Biochemist: The target is a cadherin domain of human Cadherin-19: GWVWNQFFVPEEMNTTSHHIGQLRSDLDNGNNSFQYKLLGAGAGSTFIIDERTGDIYAIQKLDREERSLYILRAQVIDIATGRAVEPESEFVIKVSDINDNEPKF

The starting binder is a nanobody, numbered sequentially rather than by an antibody scheme: QVQLVESGGGLVQAGDSLRVSCAGSGFTLSDYLLGWFRQAPGKEREFVASIFGPNVTNYADSVRGRFTISRDNAESMMYLQMNSLKPEDTAVYYCAASSGLKANIYNEEGYEYWGQGTQVTVSS

Here is the predicted structure of the unmutated complex.
């Protein structure tokens, strides 16, 4: 099955890329037999997935007042068979205020 | 000023390998989204491969497993290693770069800077 949590990304990042997290199947042994795909509004533009590892990056500055939430879909395909390894899953990336992701006490 | 110059194109036989190169100047390659596109005669320019950040790569379905994108940040070079070439890979190959502000890895509109292209011809 899919292994992932809800993702958060800080707004107004000063870098060209920011690692958000990882989407992966628990069937993935790290042997590069799977291809991860990201679909939906913002896929390939605002958010890019490493097709081999499932790591997701934000590559644009984000403005929470412009858009605070992205609903995306994830696929994982067995390269050798062309078949889906997991059902397509919907997930959410939330744009947070600067430093909202820091731990609270 | 950002400049990109491709090299290494040529005429090869089906099944051969070829490496094309892209020299970048006027920017730090590691700070940019980098890509290869190609345009066959009578066709639209299409995505081939991209690389950014900590060597995050993506490929078009038609080239996955045969082509490898890489970069050398110290030499300001990007490469596309093309193995198991087919006649359908015949095209002008373009390198491209984007600062990430309006990036879209799959569409030519997401890239701000372009080289002049290098011709790759694969005969059967």
């Amino acid at each position: 099955g899919w292994v992932w949590n809800q993702f958060f990304v800080p707004e107004e990042m000063n870098t060209t890329s920011h690692h958000i997290g990882q989407l992966r199947s628990d069937l993935d042994n790290g042997n590069n037999s799977f291809q991860y795909k990201l679909l939906g509004a913002g896929a390939g533009s605002t958010f890019i997935i490493d097709e081999r590892t499932g790591d997701i990056y934000a590559i644009q500055k984000l403005d929470r007042e412009e858009r605070s939430l992205y609903i995306l879909r994830a696929q994982v395909i067995d390269i050798a068979t062309g078949r889906a390894v997991e059902p397509e899953s919907e997930f959410v990336i939330k744009v947070s205020d600067i430093n909202d992701n820091e731990p609270k006490f | 000023q950002v400049q990109l110059v491709e090299s290494g194109g040529g005429l090869v036989q089906a099944g051969d390998s070829l490496r094309v190169s892209c020299a970048g100047s006027g920017f730090t390659l590691s700070d940019y989204l980098l890509g290869w596109f190609r345009q066959a005669p009578g066709k639209e320019r299409e995505f081939v491969a991209s690389i950014f950040g900590p060597n995050v790569t993506n490929y078009a379905d038609s080239v996955r497993g045969r082509f490898t994108i890489s970069r050398d940040n110290a030499e300001s070079m990007m490469y596309l290693q093309m193995n198991s070439l087919k006649p359908e890979d015949t095209a002008v190959y373009y390198c491209a770069a984007s600062s990430g502000l309006k990036a879209n890895i799959y569409n030519e509109e997401g890239y701000e800077y372009w080289g002049q292209g290098t011709q790759v011809t694969v005969s059967s």

Where do they meet?

Structural biologist: The binder's CDR2 lies against target strand residues I48, I49, D50 and Y57, and its CDR3 against the loops carrying target G44, S45, I59 and Q60. All structures and binding changes here are computed predictions, not observations.

Biochemist: Does V56P favour binding or disfavour it?

Structural biologist: The prediction disfavours it. In CDR2, V56 rests on target D50 and Y57; with proline, no reliable pose emerges. Proline's ring may restrict the backbone awkwardly in this setting.

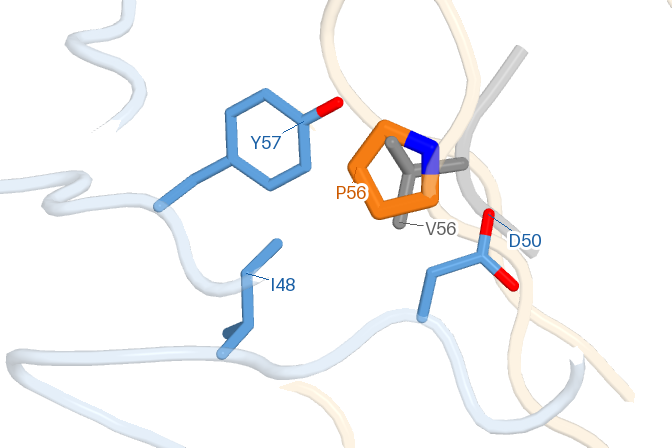
V56P beside target I48, D50 and Y57, with old side chains gray, new ones orange and target residues blue. In every panel, a dashed line is a polar contact in that particular model; the description keeps to bonds found in a majority of the models.

Biochemist: Tell me if P54G compromises binding.

Structural biologist: Yes, predicted binding is compromised. P54 in CDR2 lies against target Y57, and the glycine variant cannot be placed confidently. Glycine probably sacrifices both that contact and loop stiffness.

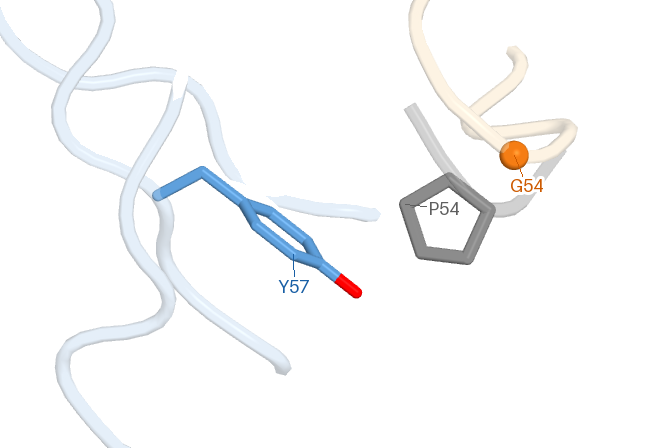
P54G beside target Y57.

Biochemist: Is it a worse binder after P54T/A103L than the parent sequence?

Structural biologist: Yes, it is predicted to bind far worse. The substitutions replace that same proline and CDR3's alanine, which touches target I59 and hydrogen-bonds to Q60 through its backbone. The new pose is uncertain, and either could be responsible.

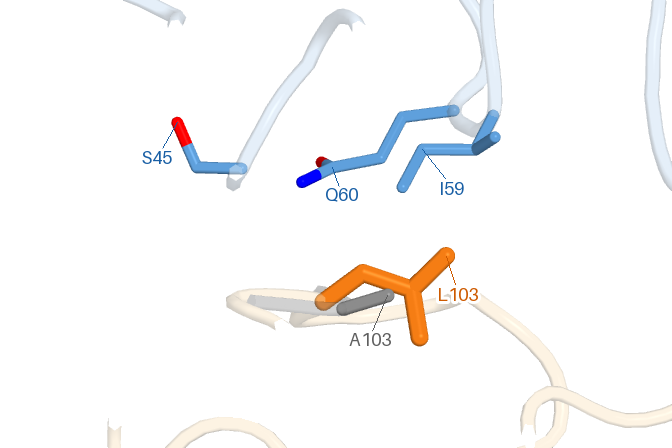
A103L beside target S45, I59 and Q60.

Biochemist: Does L33Q/S99N help or hinder?

Structural biologist: Neither, the prediction suggests. CDR1's L33 has no stable contact, whereas glutamine hydrogen-bonds to target T16's backbone and touches I59. In CDR3, position 99 loses its faint touch on T16. The binder's A103 releases target I59 and Q60, while its L101 picks up Q60 and its N104 meets G44. Gains and losses may cancel; the parent sequence stays.

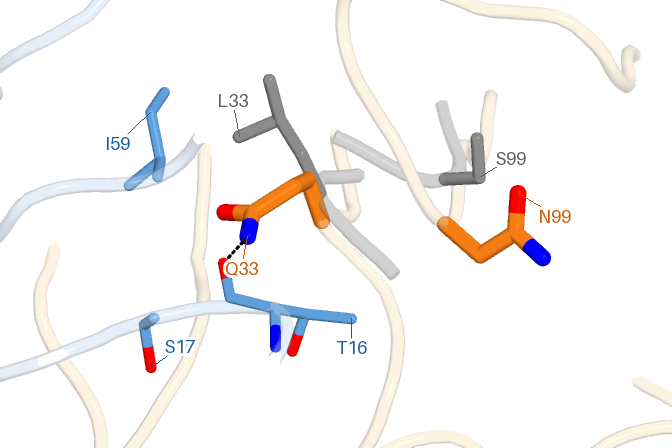
L33Q/S99N beside target T16, S17 and I59.

Biochemist: Tell me if F52W compromises binding.

Structural biologist: It doesn't; it strengthens predicted binding and enters the parent sequence. CDR2's phenylalanine contacts target S17, I48, Y57 and I59. Tryptophan keeps all but S17, and the binder's V56 now reaches I48. The larger ring may fill this hydrophobic patch better here.

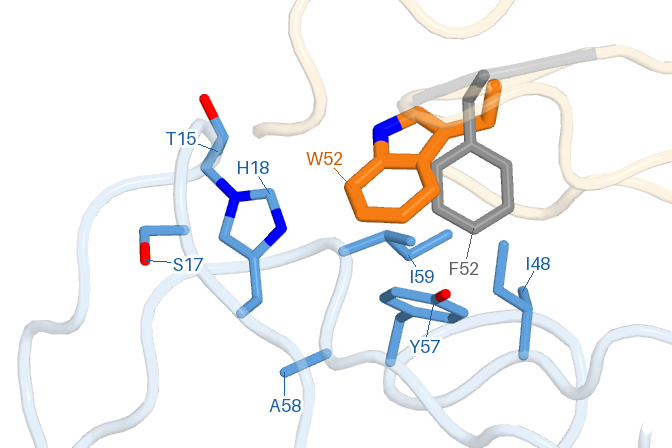
F52W among target T15, S17, H18, I48, Y57, A58 and I59.

Biochemist: Is the binder worse after L101R?

Structural biologist: No, it is expected to bind about the same. Both side chains at this CDR3 position only graze target Q60, so the charge apparently finds no partner. Leucine stays.

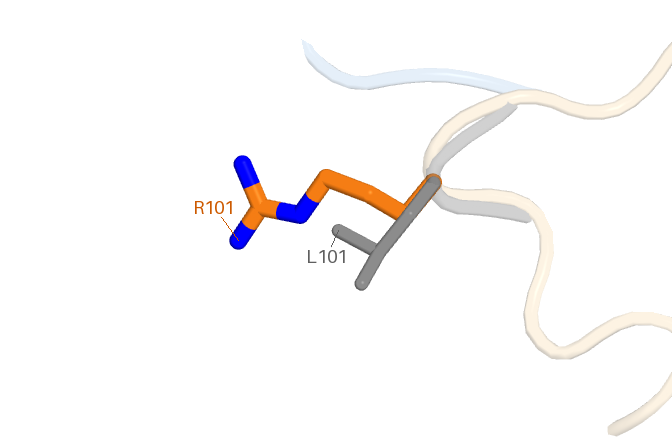
L101R, with no target residue near enough to draw.

Biochemist: On the parent sequence with W52, does V56P favour binding?

Structural biologist: The prediction strongly disfavours it. Valine now nestles against target I48, D50 and Y57, and proline again leaves the pose unresolved.

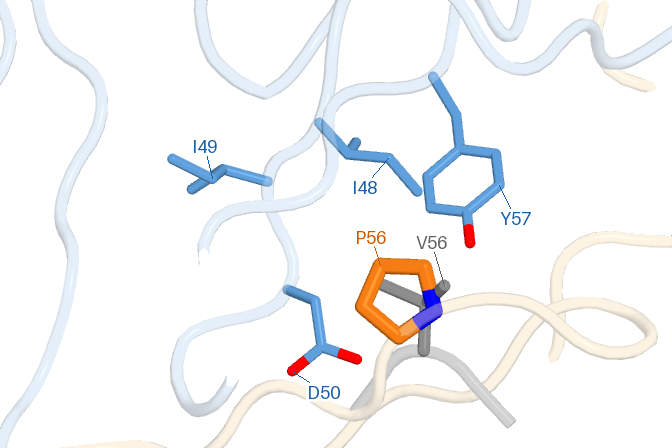
V56P beside target I48, I49, D50 and Y57.

Biochemist: Does G100W compromise binding?

Structural biologist: Yes, modelled binding weakens. This CDR3 glycine skims target I59 and Q60, but tryptophan makes no lasting contact. Its bulk seems to rearrange the loop: the binder's L101 and N104 gain target S45 and G44 respectively, while its A103 loses the Q60 hydrogen bond and its Y106 leaves G44.

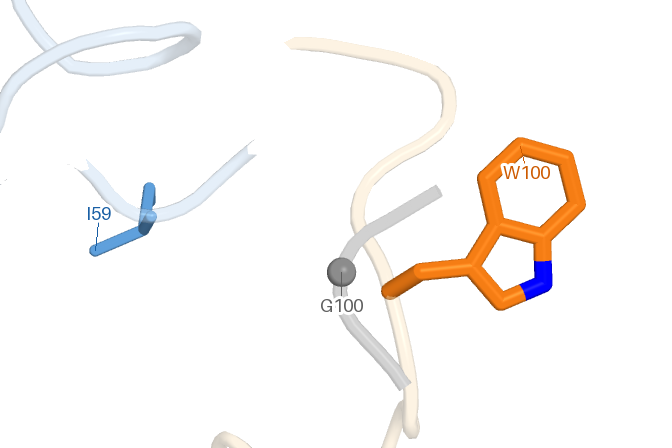
G100W beside target I59.

Biochemist: Is P54R/G100S a worse binder than the parent sequence?

Structural biologist: Yes, far worse in the prediction, with no dependable pose. It replaces both the proline on target Y57 and the glycine near I59 and Q60, so I cannot divide the blame.

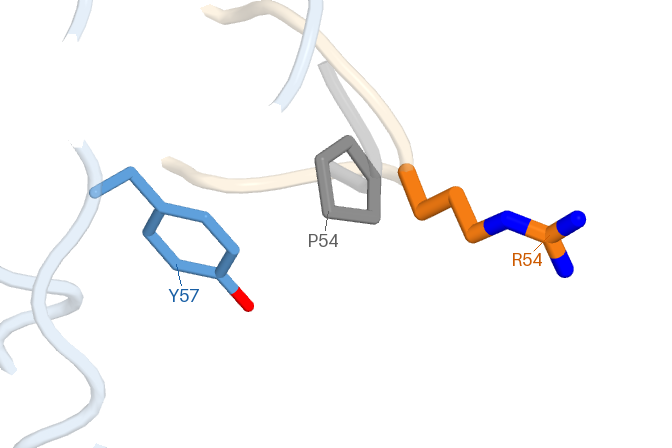
P54R beside target Y57.

Biochemist: Does V56P/Y59S favour binding or disfavour it?

Structural biologist: The prediction favours it, and both substitutions carry forward. Proline keeps valine's contacts with target I48, D50 and Y57. CDR2's Y59 only brushes target E51, whereas serine hydrogen-bonds to it, with backbone bonds to E51 and Q35 too. The binder's T57 also bonds to E51, and its framework R64 reaches target I77. That apparently outweighs losing the R64 salt bridge to target E51, W52's contact with target Y57 and A103's bond to target Q60.

Since proline alone hurts predicted binding, the small serine may let CDR2 settle in a way that accommodates it. No candidate has Y59S alone.

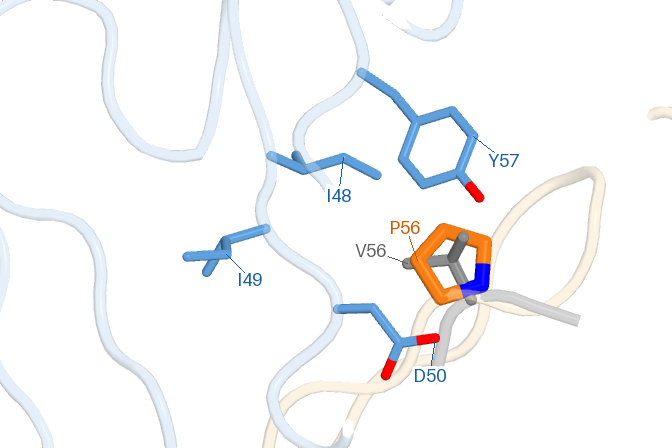
V56P beside target I48, I49, D50 and Y57.

Biochemist: Tell me if S59E/I105T compromises binding.

Structural biologist: Yes, severely in the prediction, and no trustworthy pose remains. Glutamate puts a negative charge where serine bonds to target E51. Threonine makes CDR3's contact with target G44 and I48 smaller and more polar. Either could be costly.

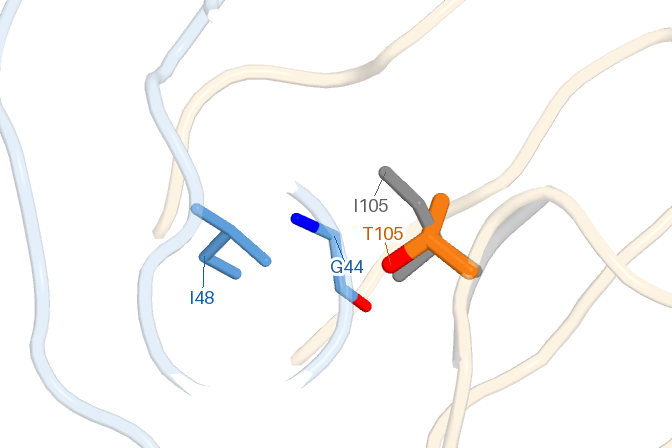
I105T, overlaid on the parent sequence's pose, beside target G44 and I48.

Biochemist: Is the binder worse after P56R/I105V?

Structural biologist: Yes, its computed binding is far worse. Arginine keeps target D50 and Y57, even hydrogen-bonding to Y57, but gives up I48. Valine retains I48 and the backbone bond to target G44, yet no longer lies snugly against G44. The binder's W52 also leaves target I59. Poorer hydrophobic packing is plausible, though neither substitution is isolated.

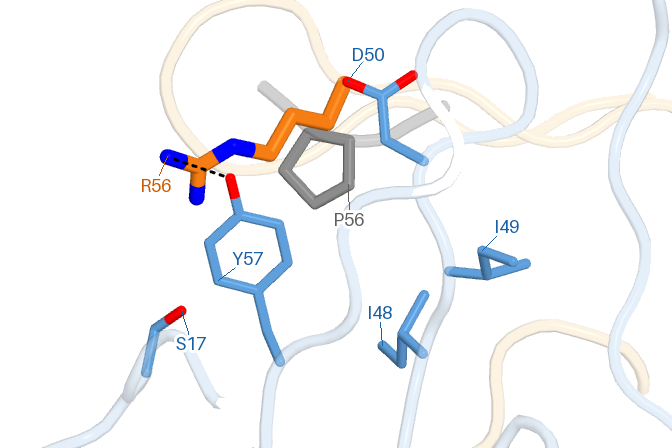
P56R beside target S17, I48, I49, D50 and Y57.

Biochemist: Does N104R favour binding or disfavour it?

Structural biologist: The model strongly disfavours it. CDR3's asparagine sits against target S45; arginine finds no consistent partner, and the binder shifts position. The long, charged side chain may not fit beside that loop.

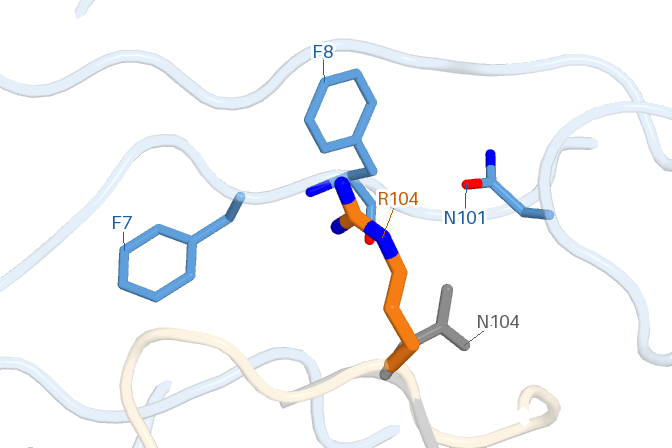
N104R, with the old binder overlaid on the new pose, near target F7, F8 and N101.

Biochemist: Does the reversion W52F compromise binding?

Structural biologist: No, predicted binding is intact. Phenylalanine keeps target I48 and I59 and regains S17. Tryptophan's earlier advantage therefore seems to depend on its surroundings, but it stays in the parent sequence.

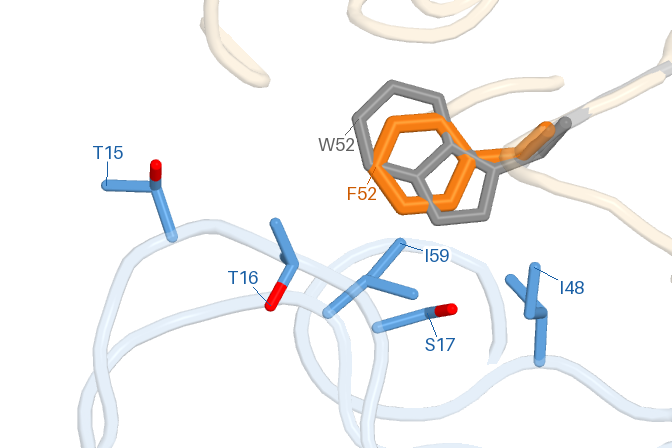
W52F beside target T15, T16, S17, I48 and I59.

Biochemist: Is the binder worse after N58H?

Structural biologist: Yes, it is predicted to bind far worse. Histidine preserves this CDR2 asparagine's hydrogen bond to target I49's backbone and adds contact with I48, so the contacts don't explain the drop.

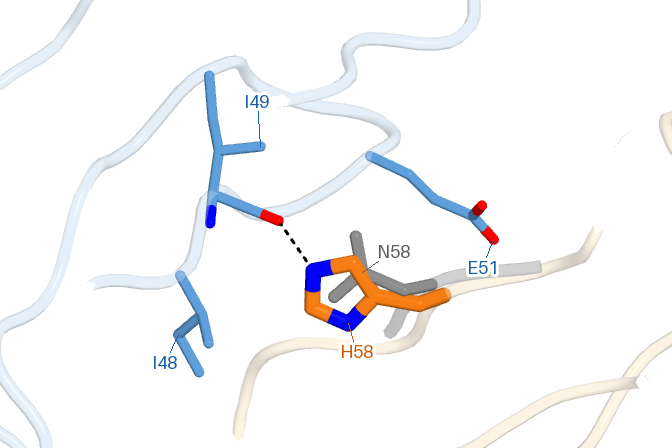
N58H beside target I48, I49 and E51.

Biochemist: Does G53L favour binding or disfavour it?

Structural biologist: The prediction favours it, and it carries forward. This CDR2 glycine has no persistent contact, while leucine leans on target S17 and hydrogen-bonds to it through its backbone, probably extending the interface. The binder's N104 also trades target S45 for a bond to A43's backbone.

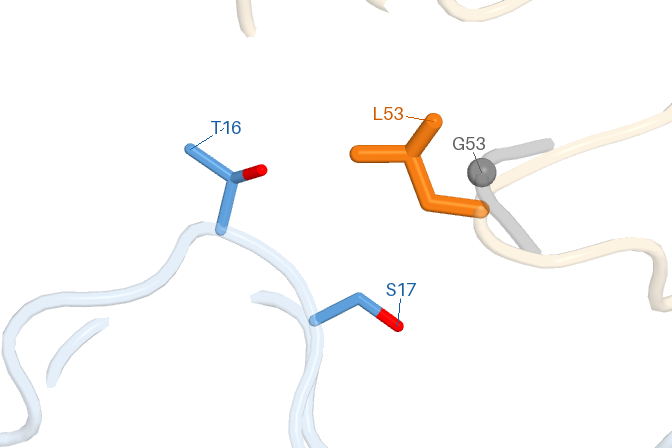
G53L beside target T16 and S17.

Biochemist: Which sequence comes out best overall?

Structural biologist: F52W/G53L/V56P/Y59S, predicted to bind far better than the start, with a confidently modelled interface: QVQLVESGGGLVQAGDSLRVSCAGSGFTLSDYLLGWFRQAPGKEREFVASIWLPNPTNSADSVRGRFTISRDNAESMMYLQMNSLKPEDTAVYYCAASSGLKANIYNEEGYEYWGQGTQVTVSS

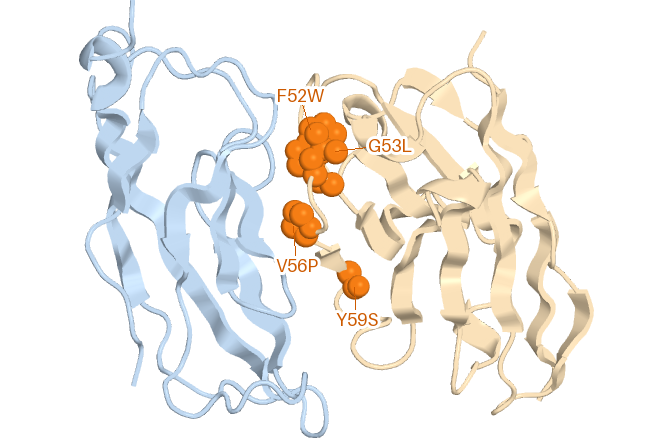
The final complex, with the target pale blue, the binder pale orange and the substituted side chains as orange spheres.

Biochemist: What does this target want from a binder?

Structural biologist: The predictions favour hydrophobic cover for target I48, I59 and Y57, from an aromatic residue at binder position 52, proline at 54 and isoleucine at 105, with leucine at 53 against target S17. Proline at 56 is favoured only alongside serine at 59.

They also favour compact polar side chains at binder T57, N58 and S59, which hydrogen-bond along target I49 to R52. Framework D61 adds a salt bridge to target K37, and framework R64 meets target Q35, I77 and I79. In CDR3, the binder's L101, N104, I105 and Y106 line the loop from target A43 to S45.

Avoid glycine at binder position 54, histidine at 58, tryptophan at 100 and arginine at 104. Arginine at 54 or 56, glutamate at 59 and smaller residues at 105 also look unfavourable, though that evidence comes only from paired substitutions.